# Designing a nanobody against a phosphate ABC transporter substrate-binding protein

The starting design is a 114-residue nanobody (VHH) that rests its CDRs and part of its framework against a phosphate ABC transporter substrate-binding protein from a Gammaproteobacteria bacterium. All structures and effects on binding here are computed rather than measured, and may be mistaken.

Target sequence: MKKLRRNIVLMLGLWLGSISVQAGTVVVVNASNTAEISTSDIRNIFLAKTKTFSNGDPVIPVNKPIDDSVRSLFEQNILNKSAAQLKSYWSKLVFTGKAVPPRESETDEDVLKAIRKDPRAIGYIDEANLDETVRVAISF

Starting design: QVQLVETGGGLVQPGGSLRLSCTASGFTFSDNKMTWYRQAPGKQRELVAVILPDTDRKNYTDSVRGRFTISRDNTKNMVYLQMNSLKPEDTAVYYCNVGKSSSWGQGTQVTVSS

Predicted complex (target, then binder):
């Protein structure tokens, strides 16, 4: 009788201990890029509020496709904007000729290729696809 | 079942050093990328360092680059994090994990305080 109650409690305890969340997303730049890069810098770059890194070097932001889940996480956690807010934001800038949205790369591998080829590039990928060939500015 | 046990944390003064260890089981260790993460109070878990199955292919987040060194011993199923020049902002619970595993260890507390 007492052993059975103890075993039931242990079984319930084991269930509560197994729920975990996988690690998230990384912002990456070319390995030769030495500029300091803050979250505020990244936000301003991807909203076209700045055209350079903090050291004055030119920047080319690389987006993921609009329907990509990594992009949704980036927009929510770094840009602090919904897809609707961003659509409205870019529509205004495009209409007034002030800026265009960042170009899209289809996959994390395509982002990594763009980052490796261009010292100006900045992008974001799932950290599961991270390798040693790029510089990691922040994770989120 | 994936199991991860982190050890080696402690209280240390700024500028000090610690070496963290992670014992891993429940998967083919030598085939898998291993990652160290950390989580400070009230913050999201962040990537610290990654080591690919090859012992020479490593990466680090900017905040630890040049100060921390990740390494692995495939014969012992262990991954390590050598932490030098520790700063108060390195204070966190440190975790290791494998690939996309949803199983986490208890972590090891690192506290850097003067």
């Amino acid at each position: 009788m007492k052993k059975l109650r103890r075993n039931i409690v242990l079984m319930l305890g084991l269930w509560l201990g197994s729920i975990s969340v996988q690690a998230g997303t990384v912002v990456v730049v070319n390995a030769s890029n030495t500029a300091e890069i803050s979250t505020s810098d990244i936000r301003n770059i991807f909203l076209a509020k700045t055209k350079t890194f903090s050291n004055g070097d030119p920047v080319i932001p690389v987006n993921k496709p609009i329907d990509d889940s990594v992009r949704s996480l980036f927009e929510q956690n770094i840009l602090n904007k919904s897809a609707a807010q961003l659509k409205s934001y870019w529509s205004k800038l495009v209409f007034t000729g002030k800026a265009v949205p960042p170009r899209e790369s289809e996959t994390d591998e395509d982002v990594l290729k763009a980052i490796r080829k261009d010292p100006r590039a900045i992008g974001y990928i799932d950290e599961a696809n991270l390798d040693e060939t790029v510089r990691v500015a922040i994770s989120f | 079942q994936v199991q991860l046990v982190e050890t080696g944390g402690g209280l240390v003064q700024p500028g000090g050093s610690l070496r963290l260890s992670c014992t891993a089981s429940g998967f083919t260790f030598s085939d898998n990328k291993m990652t160290w993460y950390r989580q400070a109070p009230g913050k999201q878990r962040e990537l610290v360092a990654v080591i690919l199955p090859d012992t020479d292919r490593k990466n680090y987040t900017d905040s630890v680059r040049g100060r921390f060194t990740i390494s692995r011993d495939n014969t012992k199923n262990m991954v390590y994090l050598q932490m030098n020049s520790l700063k108060p902002e390195d204070t966190a619970v440190y975790y290791c994990n494998v690939g996309k595993s949803s199983s986490w260890g208890q972590g090891t507390q690192v506290t850097v305080s003067s």

Residues are numbered sequentially along each chain, not by an antibody scheme.

The binder covers a helix, a loop and a strand of the target. At the helix, binder Tyr37 hydrogen-bonds to target Glu127, binder Lys100 lies against target Ala128, and binder Lys33 hydrogen-bonds to the backbone of target Ala128 and Leu130. CDR2 faces the loop: its Leu52 touches target Asp131, its Arg57 forms a salt bridge with target Glu132, and its Asn59 hydrogen-bonds to the backbone of target Asp131 and Val134. The binder's framework meets the strand through Leu47 and Asp62.

Each mutant is made from the best design so far and compared with it.

## 1. S102F

S102F, in CDR3, is predicted to be harmful. Neither the serine nor the phenylalanine keeps a stable contact with the target, so the contacts do not explain the loss. The starting design stays.

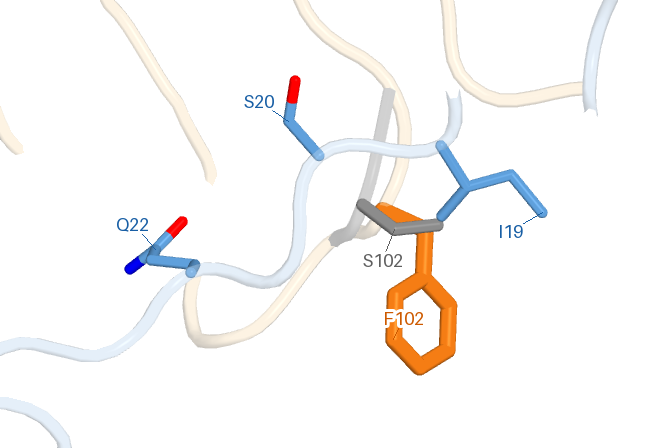
S102F near target Ile19, Ser20 and Gln22, with the old side chain in gray, the new one in orange and target residues in blue. These views use one predicted model apiece and draw its polar contacts as dashes; the discussion ignores those that don't recur across predictions.

## 2. S101N and S102T

Together, the CDR3 mutations S101N and S102T are predicted to be harmless, with no real gain. Binder Ser101 grazes target Gln22, a contact that asparagine loses, while the new Thr102 brushes target Ile19 and Val21. Exchanging such marginal contacts probably matters little, and neither mutation is kept.

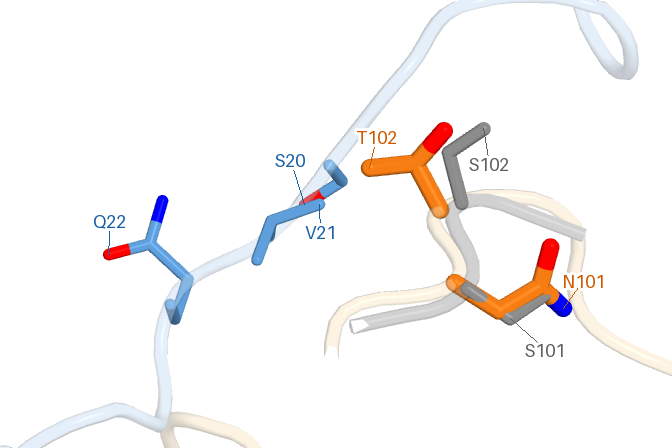
S101N and S102T beside target Ser20, Val21 and Gln22.

## 3. R57P and G99F

With R57P in CDR2 and G99F in CDR3, the modelled interface deteriorates. Binder Pro57 still rests on target Glu132 but has no charge to sustain arginine's salt bridge. Binder Phe99 reaches target Glu127 and Ala128, where glycine has no lasting contact. The lost charge pair may outweigh the new packing, though proline's rigidity or the ring's bulk could also contribute. Both mutations are dropped.

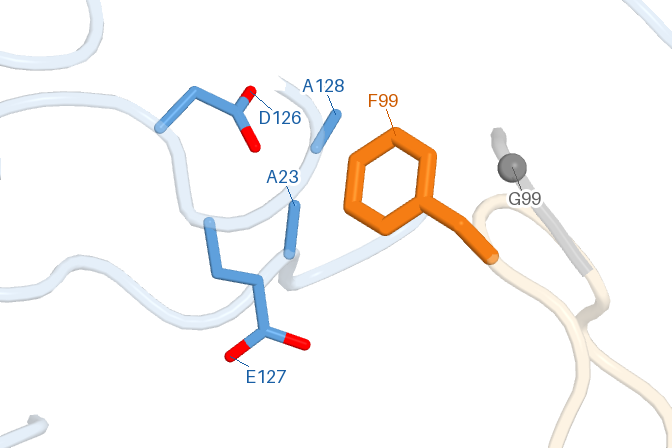
G99F with target Ala23, Asp126, Glu127 and Ala128.

## 4. G99I

G99I on its own is predicted to be helpful. Glycine offers the target no side chain, whereas isoleucine settles against Ala128 in the target's helix. Alanine's methyl group is a natural partner for an aliphatic side chain, and covering it plausibly accounts for the gain. G99I is carried forward.

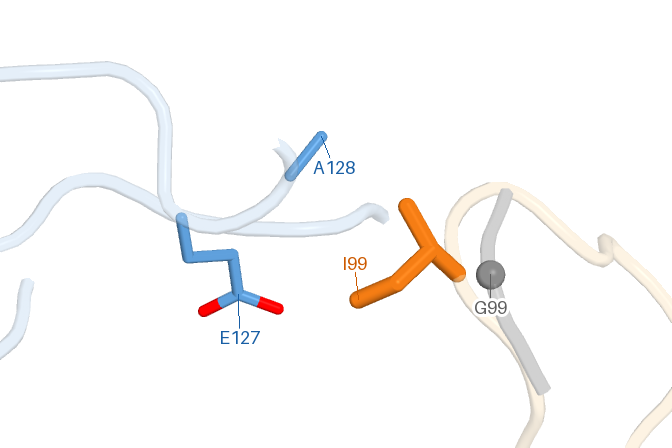
G99I next to target Glu127 and Ala128.

## 5. L52F and R57K

When CDR2 takes L52F and R57K, the modelled interface improves. Binder Leu52 touches only target Asp131, but phenylalanine spreads across target Leu130, Asp131 and Glu132. Binder Lys57 preserves both the packing and the salt bridge that arginine makes with target Glu132.

Elsewhere, binder Lys33 gains packing against target Ala128, and binder Gln44 gains a hydrogen bond to target Asn77. Binder Val50 and Asn59 lose their packing against target Leu130 and Glu132, respectively. The ring's wider coverage of the loop is a likely source of the benefit, although the two mutations are not tested separately. Both are kept.

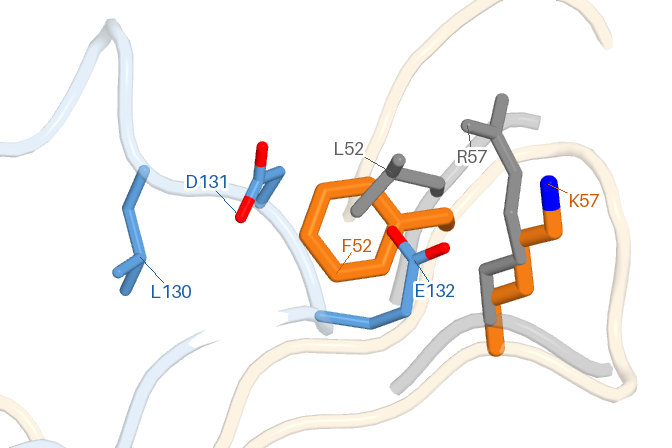
L52F and R57K against target Leu130, Asp131 and Glu132.

## 6. F52K and N59K

Introducing two lysines, F52K and N59K, is predicted to be very harmful. The mutant cannot be placed reliably on the target, so its contacts are unknown. It gives up both the ring that covers target Leu130 to Glu132 and the amide that hydrogen-bonds to the backbone of target Asp131 and Val134. Positive charge seems a poor substitute for these, even beside an acidic loop. The pair is discarded.

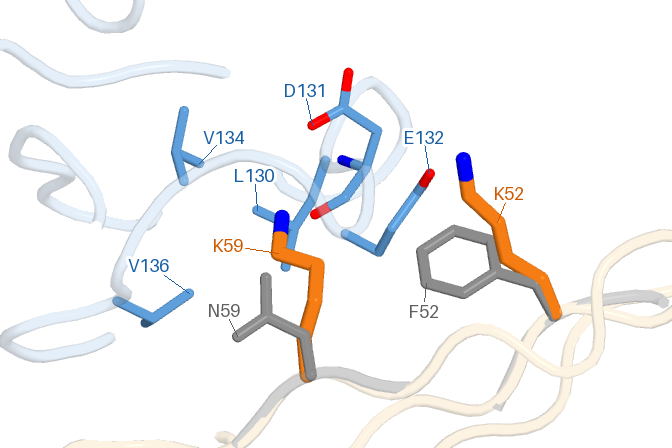
F52K and N59K laid onto the earlier design's pose, with target Leu130, Asp131, Glu132, Val134 and Val136.

## 7. S102V

S102V leaves the modelled interface about as it is. Like serine, valine finds no consistent partner on the target, so its extra nonpolar surface apparently has nothing to cover. The binder keeps Ser102.

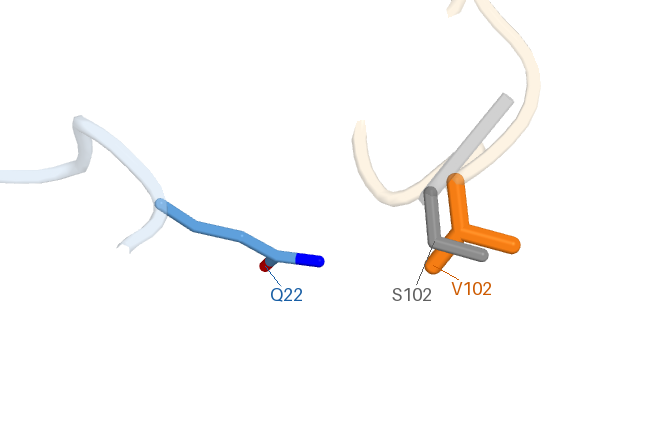
S102V near target Gln22.

## 8. F52R and I99V

Under F52R and I99V, the modelled interface deteriorates sharply. Binder Arg52 only grazes target Glu132, in place of phenylalanine's broad contact with the loop. Binder Ile99 touches both target Glu127 and Ala128 in the best design so far, and the shorter valine retains only the alanine.

The binder also shifts, its Asn59 gaining packing against target Glu132 and its Lys33 losing packing against target Ala128. Thinner contact at either mutated site could be responsible, and this mutant cannot tell them apart. Neither mutation is kept.

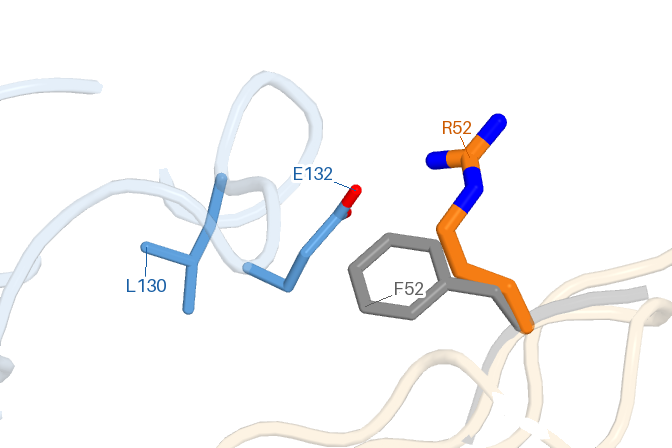
F52R with target Leu130 and Glu132, the old binder laid onto the new pose.

## 9. V50I and N59Y

The CDR2 pair V50I and N59Y is predicted to be strongly harmful. No trustworthy bound arrangement emerges. Beforehand, binder Val50 only skims target Leu130, while binder Asn59 hydrogen-bonds to the target's backbone. A tyrosine is unlikely to reproduce the geometry of that short amide and may crowd the loop, but a cost from the larger Ile50 cannot be excluded. The best design so far is unchanged.

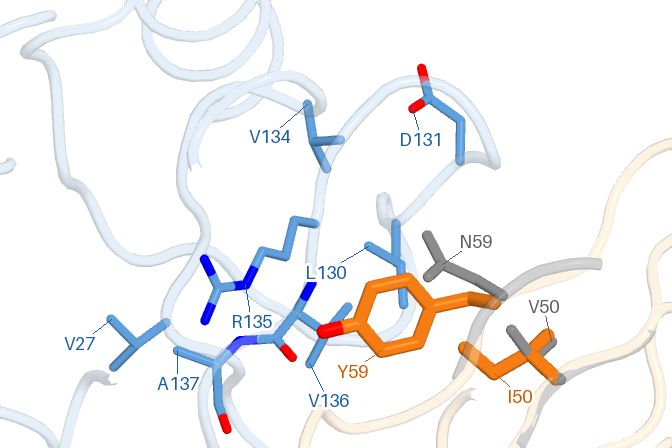
V50I and N59Y laid onto the earlier design's pose, with target Val27, Leu130, Asp131 and Val134 to Ala137.

## 10. K58Y and S102F

Combining K58Y in CDR2 with S102F in CDR3 is predicted to be helpful. Binder Tyr58, like the lysine before it, makes only a glancing contact with target Glu132. Binder Phe102 now lies against target Gln22, where serine has no stable contact. Meanwhile, binder Lys33 loses a hydrogen bond to the backbone of target Glu127 and its packing against target Ala128.

The new ring contact may contribute, but S102F alone is predicted to harm the starting design. The gain could therefore come from K58Y, from the combination, or from S102F behaving differently after the intervening mutations. Both are carried forward.

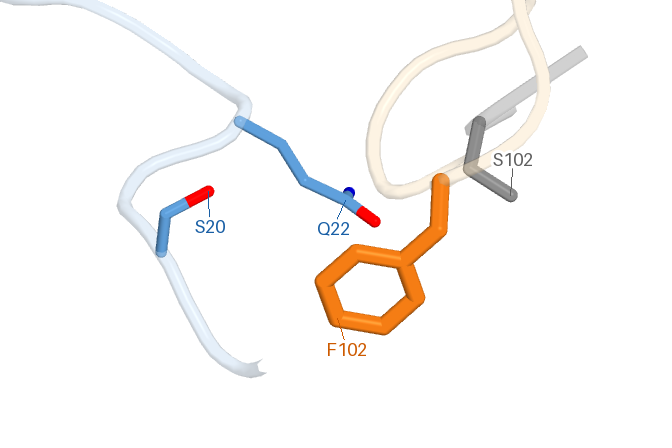
S102F beside target Ser20 and Gln22.

## 11. F52H and I99L

F52H with I99L makes the modelled interface deteriorate greatly. Binder His52 touches target Asp131 but gives up phenylalanine's contacts with target Leu130 and Glu132. Binder Leu99 keeps target Ala128 and loses Glu127. The salt bridge from binder Lys57 to target Glu132 also disappears, as does the packing of binder Thr61 against target Val136. A smaller, more polar ring may seat CDR2 less well and so disturb nearby contacts. Both mutations are dropped.

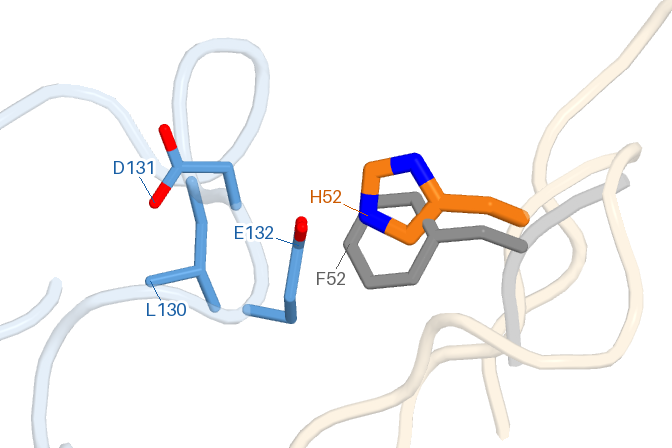
F52H facing target Leu130, Asp131 and Glu132.

## 12. I99L

By itself, I99L is predicted to be harmless but no better. Leucine again touches target Ala128 without reaching Glu127, which suggests that the alanine contact is the one that matters at this position. It also points to F52H as the likely main cause of the previous mutant's loss. The binder retains Ile99.

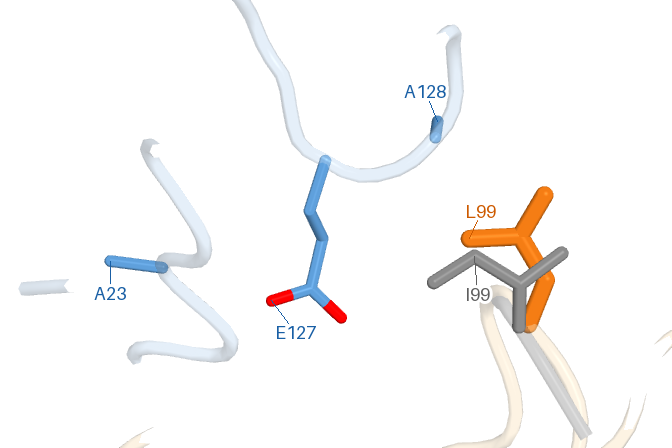
I99L with target Ala23, Glu127 and Ala128.

## 13. T28N and F102D

After T28N in CDR1 and F102D in CDR3, the modelled interface is about as good as before. Binder position 28 has no regular contact with the target in either form. Binder Asp102 gives up the ring's contact with target Gln22 and merely brushes target Val21. Unless T28N compensates, that ring contact seems dispensable, which weakens the case for crediting it in mutant 10. Neither mutation is adopted.

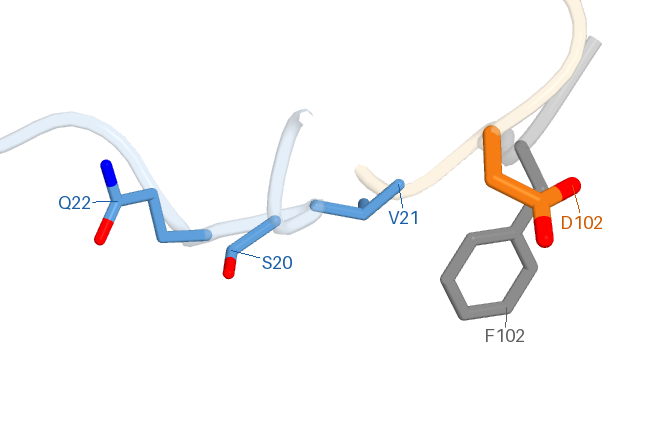
F102D near target Ser20, Val21 and Gln22.

## 14. S101P and S103R

Replacing two CDR3 serines, through S101P and S103R, is predicted to be severely harmful. Neither serine is in sustained contact with the target, and the mutant has no reliable placement, so contacts offer no explanation. Proline might distort CDR3, or arginine might bring unwelcome bulk and charge. The pair is set aside.

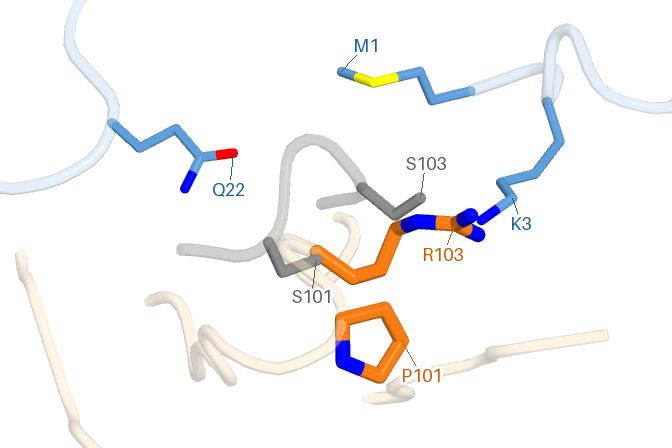
S101P and S103R laid onto the earlier design's pose, with target Met1, Lys3 and Gln22.

## 15. F52R

With F52R as the sole mutation, the modelled interface deteriorates steeply. Binder Arg52 forms a salt bridge with target Glu132, but the packing across target Leu130, Asp131 and Glu132 is gone. A charge pair with a glutamate that binder Lys57 already serves apparently cannot replace the flat, nonpolar ring. This also suggests that F52R is enough to account for the loss in mutant 8. The binder keeps Phe52.

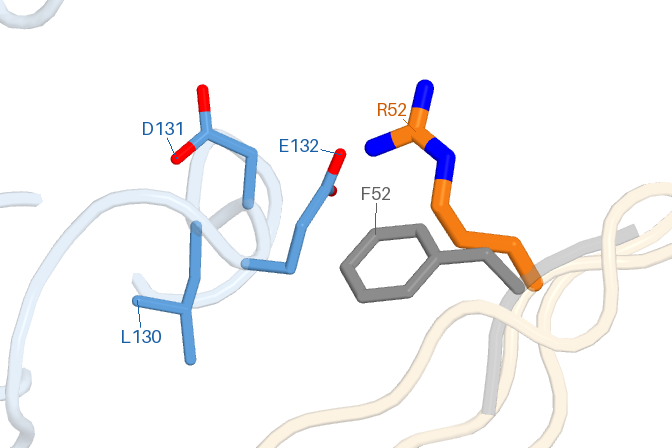
F52R alongside target Leu130, Asp131 and Glu132.

## The final design

The overall best is mutant 10, which carries L52F, R57K, K58Y, G99I and S102F. Its interface is predicted with confidence, and is modelled as far better than that of the starting design.

Final design: QVQLVETGGGLVQPGGSLRLSCTASGFTFSDNKMTWYRQAPGKQRELVAVIFPDTDKYNYTDSVRGRFTISRDNTKNMVYLQMNSLKPEDTAVYYCNVIKSFSWGQGTQVTVSS

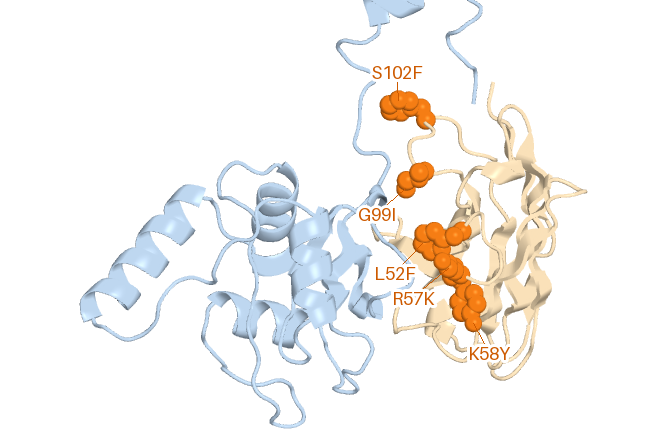
The whole final complex, with the target in pale blue, the binder in pale orange and side chains that differ from the start as orange spheres.

## What this target wants from a binder

The predictions favor a close CDR2 fit to the target's loop from Leu130 to Val134. The clearest preference is for phenylalanine at binder position 52, spanning target Leu130, Asp131 and Glu132. Beside it, lysine or arginine at binder position 57 pairs with target Glu132, and asparagine at 59 hydrogen-bonds to the loop's backbone.

At the target's helix, they favor an aliphatic side chain at binder position 99 against target Ala128, with isoleucine and leucine about equal. Binder Lys33 and Tyr37 add hydrogen bonds in this region. Along the strand, binder Leu47 makes a backbone hydrogen bond to target Ser139, binder Thr61 rests on target Val136 and Ile138, and binder Asp62 pairs with target Arg135 and bonds backbone to backbone with target Val136. These five supporting residues are never mutated, so their value is inferred from contacts alone. Binder position 102 shows no consistent preference, and the contribution of Tyr58 is unresolved.

The predictions disfavor mutants with proline at binder position 57, lysine or tyrosine at 59, or the S101P and S103R pair, though all of that evidence comes from double mutants. Above all, they argue against trading the binder's Phe52 for a charged or polar side chain: although this loop of the target is acidic, the favored binder covers it with a nonpolar ring and leaves the salt bridge to position 57.